# A nanobody against a bacterial SET domain methyltransferase

The surface this nanobody covers combines short strands, a neighboring helical stretch and several loops, with aromatic side chains scattered among acidic ones. It belongs to a bacterial SET domain-containing protein-lysine N-methyltransferase.

Target sequence: MKRVTVKVSKIQGKGVYALENIKKGEIVLEINDSHAVKDPSKLTKYQHEYECDYLADGKIVLMQPPERHINHSCDSSTYVKTIEGKRKVFAMKDIKKGDEITYDYSINGYNDGTFDCHCGSKNCRGVYQGNFFKLPKDLQIRYLPYLDNWFVKEHENEIDRLTRKH

Starting nanobody: QVQLVESGGGLVQAGGSLRLSCAASGSISSFRMLGWYRQAPGKQRELVAVIVNGKNTYYADSVEGRSTISSDNAKNTVYLQLSSLKPEDTAVYYCNAKNFGPRGRGEGDDYWGQGTQVTVSS

The predicted pose of the binder on its target:
């Protein structure tokens, strides 16, 4: 049984919404990364920008519903971790039936761009930052438990400096 | 505001080899995709090779098996090695460095060099 559905979002375009109450720490969904792009030269600019995800190992995949519709929020409800080679979306806090499922795109972000943020959260940063290490330091520290293991391993030096100086 | 400057182009005989270089004015390690494209007269610009997150490489069918893309983060330089060159490889070759707005939101970075001419004679 699905725990989520896709609907028109109050944040942007389509969004993902909870069909039931979800407790902190529970799996909300598993991300489907099985649609590998074999030949990126056949992708349009639109497909590169809007329909692809660029995985840690350098693979390009076509994002699948429902997870492709998960919007950014500065006061997010979920985070992503890789468990046994599969990316899973976990509840960061209790989520009520009918709530929009969001995550902070800055978590595990390094080479992403930026955009003006209109997520509507009380503590909205105004601008989404695509590099985790350019977030305010106190936020970087609060987000440490939610970083994926690959991100921690790849950025050990930056994370070590962050924890030593605070 | 990263500038990309290509070099290493020129005239080469068929069957020969070239190494193209792309020097960046800033860090290349912060870009999601680094690539080489080419445009022959009267044709659309096409992908030649791309390296994603510095780890996985993709090649156009027309150059697979006879090209190698690589990067040197210390020198902020991207390379394209071409071998077994054919007259149909004649084109202006462009270096590209890209980031994307996540899920298509906002602006990504998309920087292009001025291009370097490669001419392959028979």
């Amino acid at each position: 049984m699905k725990r989520v559905t896709v609907k028109v979002s109050k944040i942007q375009g389509k969004g993902v919404y909870a069909l039931e109450n979800i407790k902190k720490g529970e799996i909300v969904l598993e991300i489907n990364d099985s649609h590998a792009v074999k030949d990126p030269s056949k992708l349009t600019k639109y497909q590169h920008e809007y329909e692809c995800d660029y995985l840690a190992d350098g693979k390009i995949v076509l994002m699948q519903p429902p997870e492709r519709h998960i919007n950014h929020s500065c006061d997010s409800s979920t985070y992503v971790k890789t468990i046994e080679g599969k990316r899973k979306v976990f509840a960061m806090k209790d989520i009520k039936k009918g709530d929009e499922i969001t995550y902070d795109y800055s978590i595990n972000g390094y080479n992403d761009g930026t955009f003006d943020c209109h997520c509507g959260s009380k503590n909205c940063r105004g601008v989404y930052q695509g590099n985790f290490f350019k977030l305010p330091k106190d936020l970087q520290i609060r987000y440490l438990p939610y970083l994926d293991n690959w991100f921690v391993k790849e950025h050990e030096n930056e994370i070590d400096r962050l924890t030593r100086k605070h | 505001q990263v500038q990309l400057v290509e070099s290493g182009g020129g005239l080469v005989q068929a069957g020969g080899s070239l190494r193209l270089s792309c020097a960046a004015s800033g860090s290349i390690s912060s870009f999601r995709m680094l690539g080489w494209y080419r445009q022959a007269p009267g044709k659309q610009r096409e992908l030649v090779a791309v390296i994603v997150n510095g780890k996985n490489t993709y090649y156009a069918d027309s150059v697979e098996g006879r090209s190698t893309i690589s990067s040197d983060n210390a020198k902020n330089t991207v390379y394209l090695q071409l071998s077994s060159l054919k007259p149909e490889d004649t084109a202006v070759y462009y270096c590209n460095a890209k980031n994307f707005g996540p899920r298509g939101r906002g602006e990504g970075d998309d920087y292009w060099g001025q291009g370097t001419q490669v001419t392959v004679s028979s």

Every structure and change in binding described here is a computational prediction, not an experimental observation. Residues are numbered sequentially along each chain, with no antibody numbering scheme.

At the outset, the binder's CDR2 lies along target residues Y54 to I60, while CDR3 reaches from target H48 and E49 to Y105 and F115. Each candidate makes substitutions in the incumbent, the best design so far, which is initially the starting nanobody.

## The CDR2 turn and the CDR3 loop

Applied to the incumbent, N53L and K55E in CDR2 are predicted to disfavor binding strongly. Binder N53 hydrogen-bonds to the backbone of target L55, while binder K55 bonds to the backbone of target A56 and forms a salt bridge with target E154. The candidate cannot be placed reliably, so its contacts are unknown. Leucine has no side-chain hydrogen-bonding group, and glutamate would face like charges, so either could be responsible.

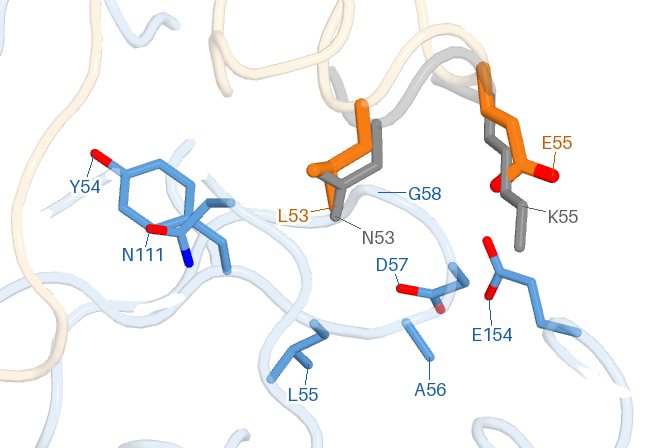
N53L and K55E near target L55, A56, D57 and E154, with old side chains gray, new ones orange and target residues blue. The close-ups each come from a single predicted structure, whose polar contacts are dashed; some don't hold up in repeat predictions, and the text doesn't count them.

The G101Y and E107Y variant, altered in CDR3, is predicted to bind better than the incumbent. Binder G101 only grazes target E49, whereas Y101 lies against target G113, T114 and F115 and hydrogen-bonds to the T114 backbone. Binder position 107 trades its backbone bond with target T114 for packing against target E49. The rings plausibly cover surface that was poorly filled, though their contributions cannot be separated. Both substitutions enter the incumbent.

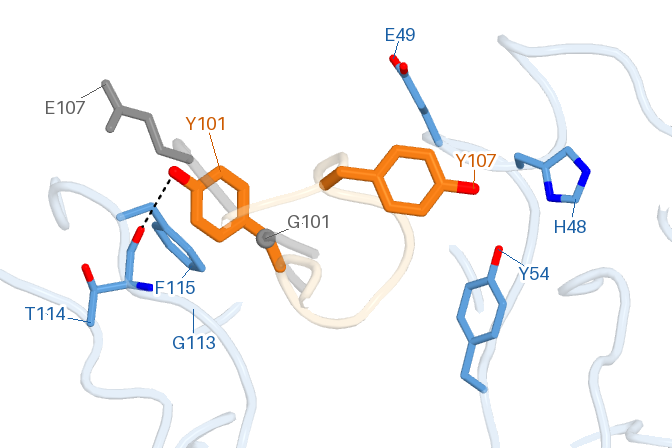
G101Y and E107Y beside target E49, G113, T114 and F115.

The model says V52T in CDR2 and G106L in CDR3 greatly weaken the interface. In the incumbent, binder V52 nestles against target Y54, G58 and I60, and binder G106 makes a backbone hydrogen bond with target E49. No dependable pose emerges for the candidate. Threonine may bring an unwelcome hydroxyl into a nonpolar contact, or leucine may restrict a bend that glycine permits.

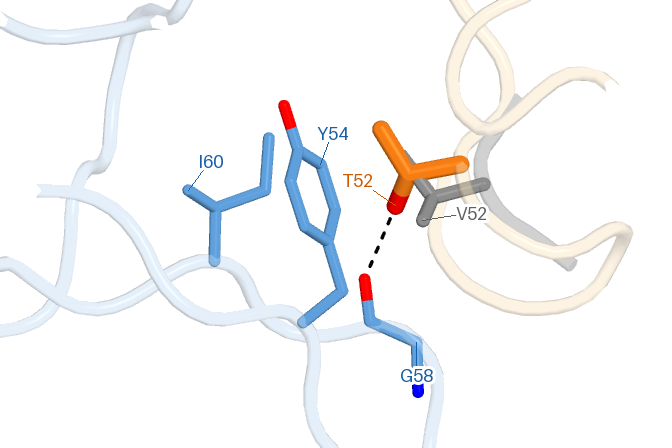
V52T among target Y54, G58 and I60.

## Around the target's acidic residues

Applied to the incumbent, K55R and Y107E are expected to disfavor binding sharply. Binder R55 keeps the lysine's contact with target D57 and its salt bridge to target E154. Binder E107, however, loses the tyrosine's hold on target E49 and finds no stable partner. Elsewhere, binder R32 and V52 lose contacts with target Y54. Returning an acid to this acidic neighborhood is a plausible cost, but the arginine cannot be cleared.

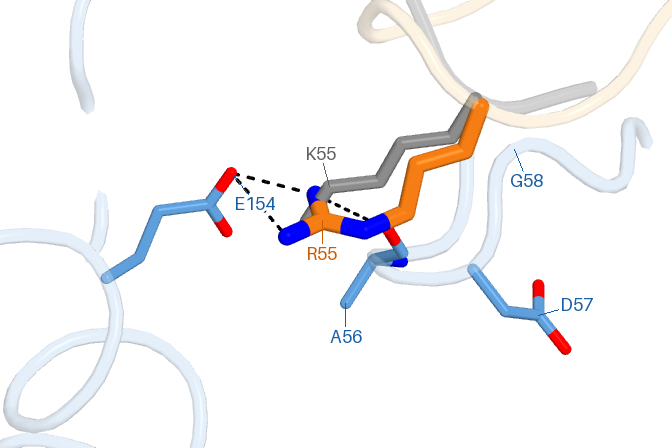
K55R beside target D57 and E154.

The K55D and G106K variant is predicted to bind far worse than the incumbent, and its position on the target is unresolved. Aspartate cannot reproduce binder K55's salt bridge to target E154 and could be repelled by target D57. Lysine replaces the flexible glycine whose backbone meets target E49. Both positions have appeared in earlier losing pairs, but neither is tested alone.

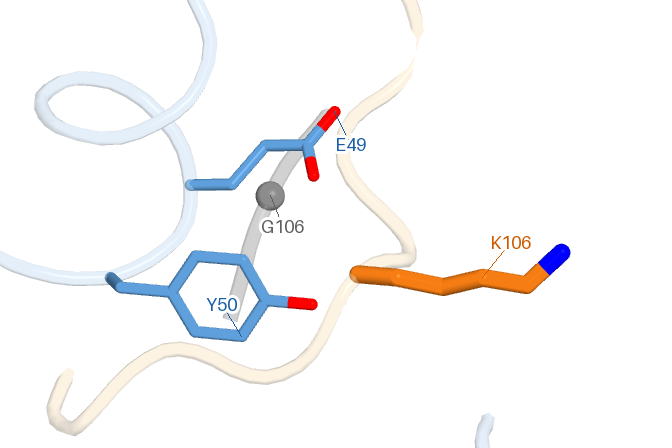
G106K near target E49 and Y50.

The model says F100M and G104E, both in CDR3, weaken the interface severely. Binder F100 rests on target Y54, and binder G104 sits lightly against target E49, Y50, C52 and M63. Without a trustworthy pose, the explanation is tentative: methionine gives up an aromatic face, while glutamate adds bulk and negative charge next to a target acid.

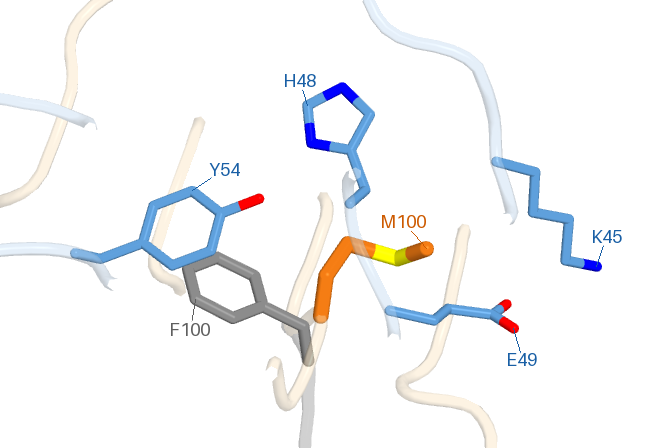
F100M near target H48, E49 and Y54.

Applied to the incumbent, N99Q and Y107F in CDR3 are predicted to disfavor binding heavily. Like the asparagine it replaces, binder Q99 only brushes the target loop around N111. Binder F107 skims target E49 and its neighbors, where tyrosine sat firmly. Binder R32 also loses its salt bridge to target D112 and its hydrogen bond to target Y54. These modest chemical changes may shift the loops, but the contacts do not clearly explain so large a drop.

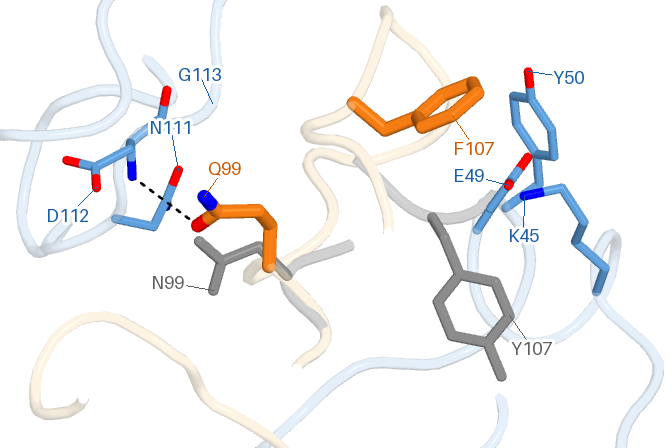
N99Q and Y107F near target E49, N111 and D112, with the old binder laid onto the new pose.

## The target strands from Y54 to I60

The variant with R32Q in CDR1 and N56R in CDR2 is predicted to bind better than the incumbent. Binder Q32 gives up the salt bridge to target D112 and retains only slight contact with target Y54 and N111. Binder R56 loses asparagine's hydrogen bond to the target G58 backbone but lies along target G58 and K59. Binder N53 also gains a bond to the target Y54 backbone. A better-seated CDR2 may outweigh the losses, and the R32 salt bridge appears dispensable here. Both substitutions are carried forward.

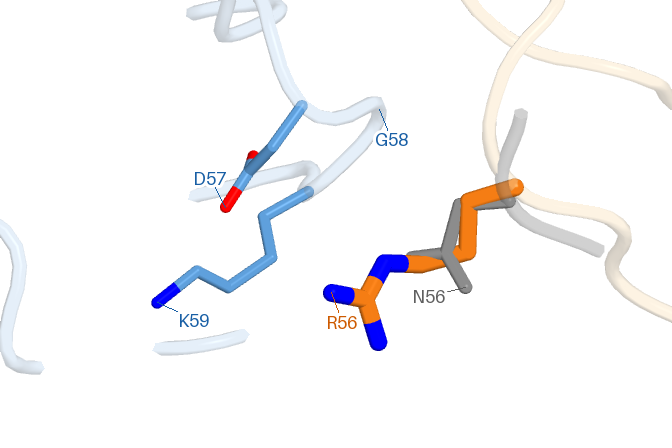
N56R alongside target D57, G58 and K59.

The model says Y58S in CDR2 and F100Y in CDR3 weaken the interface substantially. Binder Y58 contacts target P40 and I60 and hydrogen-bonds to the backbone of target G58 and I60, whereas serine keeps only the P40 contact. Binder Y100 actually adds packing against target H48 and E49 and a hydrogen bond to H48. The loss at position 58 is therefore the likelier cause.

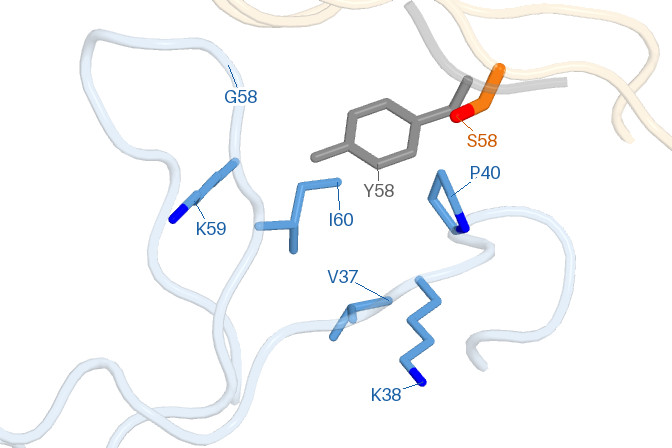
Y58S facing target P40, G58 and I60.

## The target surface beneath CDR3

Applied to the incumbent, K98R and D109Y in CDR3 are predicted to favor binding. Binder K98 has no lasting target contact, and R98 only just reaches target H48. Binder D109 grazes target D112 and G113, while Y109 settles against both and hydrogen-bonds to the D112 backbone. Replacing an acid beside another acid with a neutral ring is the more evident benefit, though it is not isolated. Both substitutions join the incumbent.

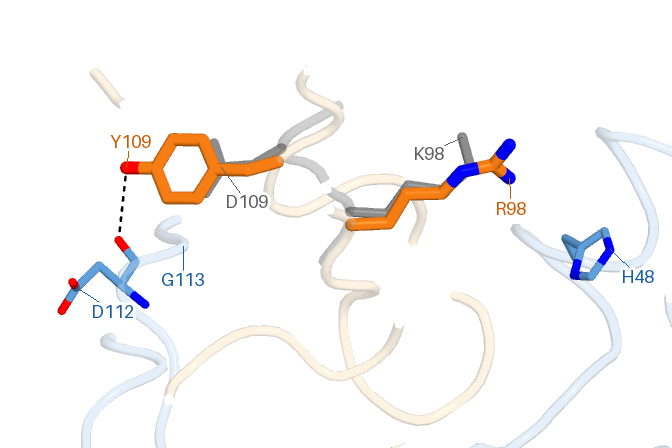
K98R and D109Y near target H48, D112 and G113.

The F100I and Y107N variant is predicted to bind worse than the incumbent. Binder F100 now spans target H48, E49 and Y54, but isoleucine reaches only Y54. Binder N107 loses the tyrosine's contact with target E49 and makes no steady replacement. Both smaller side chains withdraw from the same helix, suggesting that broad rings suit this surface.

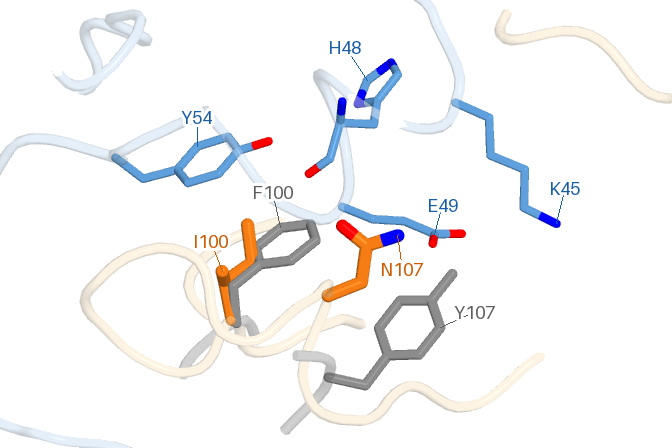
F100I and Y107N near target H48, E49 and Y54.

The model says Y101V and Y107R weaken the interface. Binder V101 still meets target G113 and F115 but lacks the tyrosine's contacts with target T114 and Y128. Binder R107 finds no stable partner, so a charge opposite to that of target E49 does not guarantee a salt bridge. Binder R103 also loses its salt bridge to target D53. Reduced aromatic coverage is again a reasonable explanation.

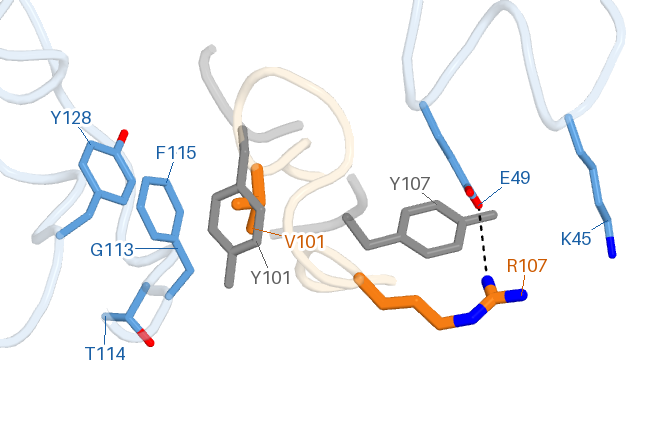
Y101V and Y107R near target E49, T114, F115 and Y128.

Applied to the incumbent, R103Q and Y109F in CDR3 are predicted to be roughly binding-neutral. Binder Q103 gives up the salt bridge to target D53 but escapes the like charge of target R87. It stays against target Y103 and Y105 and hydrogen-bonds to the backbone of target E67, R68 and I70. Binder F109 keeps its packing on target D112 and G113 but loses the hydrogen bond. Gains and losses may cancel, and the incumbent stays.

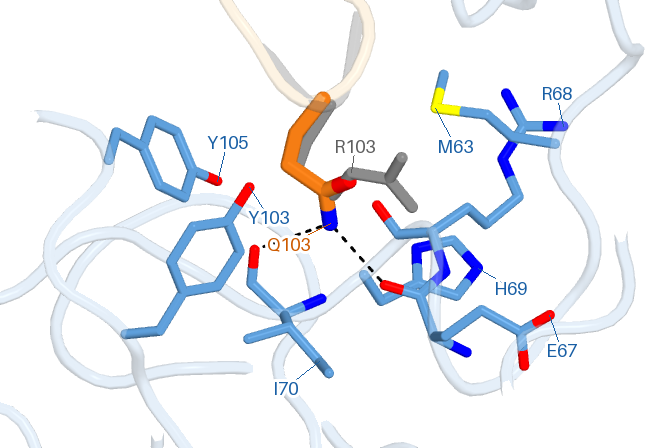
R103Q among target E67, R68, I70, Y103 and Y105.

## The strand backbone and the pocket at target Y105

The Y58G and R98S variant is predicted to bind far worse than the incumbent, with no reliable docked arrangement. Glycine removes the binder side chain that spans target P40 and I60, while serine replaces an arginine only marginally in contact with target H48. Together with the Y58S candidate, this points toward Y58, although R98 could also support the shape of CDR3.

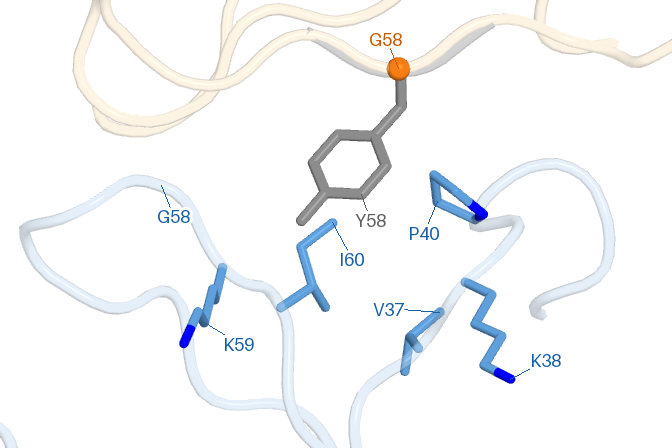
Y58G near target P40, G58 and I60, with the variant laid onto the earlier design's pose.

The model says N53T and R103T weaken the interface greatly. Binder T53 touches target Y54 but lacks asparagine's hydrogen bonds to the backbone of target Y54 and L55. Binder T103 keeps contact only with target Y105, and binder R105 loses its bond to target N71. Threonine seems too short to reach the backbone groups that arginine and glutamine engage at position 103, though either substitution could drive the loss.

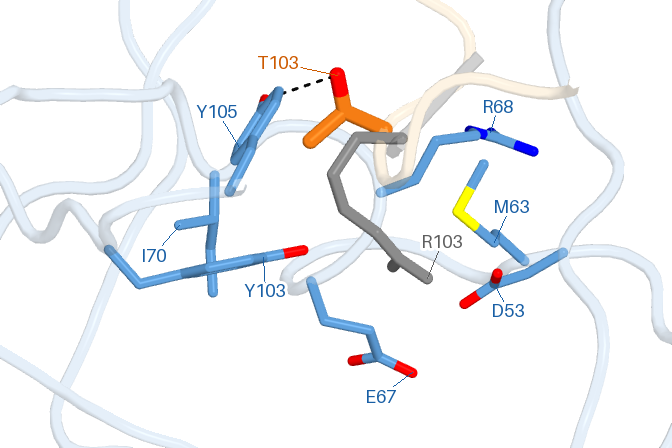
R103T near target D53, E67, Y103 and Y105.

## What this target wants from a binder

The best design overall carries R32Q, N56R, K98R, G101Y, E107Y and D109Y. It is predicted to bind far better than the starting nanobody, with a confidently modelled interface.

Final nanobody: QVQLVESGGGLVQAGGSLRLSCAASGSISSFQMLGWYRQAPGKQRELVAVIVNGKRTYYADSVEGRSTISSDNAKNTVYLQLSSLKPEDTAVYYCNARNFYPRGRGYGYDYWGQGTQVTVSS

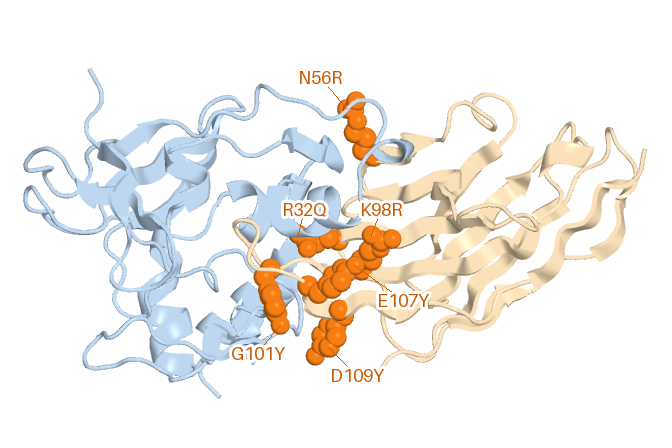
The final complex, with the target pale blue, the binder pale orange and side chains that differ from the start as orange spheres.

Because substitutions come in pairs, each positional preference is an inference. In the binder's CDR2, the predictions favor nonpolar V52 against target Y54 and I60, the N53 amide against the strand backbone, K55 near target D57 and E154, and a large, hydrogen-bonding Y58 across target P40 and I60. Binder R56 suits the neighboring strand surface.

In the binder's CDR3, they favor aromatic coverage: F100 over target H48, E49 and Y54, Y101 over target T114, F115 and Y128, Y107 against target E49, and Y109 against target D112 and G113, where phenylalanine may also serve. Binder position 103 appears to need a long polar side chain, arginine or glutamine, beside target Y103 and Y105.

The predictions argue against placing acids beside the target's acidic residues, shrinking the binder's contacting rings, or replacing binder G104 and G106 with bulky residues. Even conservative changes deserve caution, since every candidate that replaces binder K55 or Y107 is predicted to bind worse.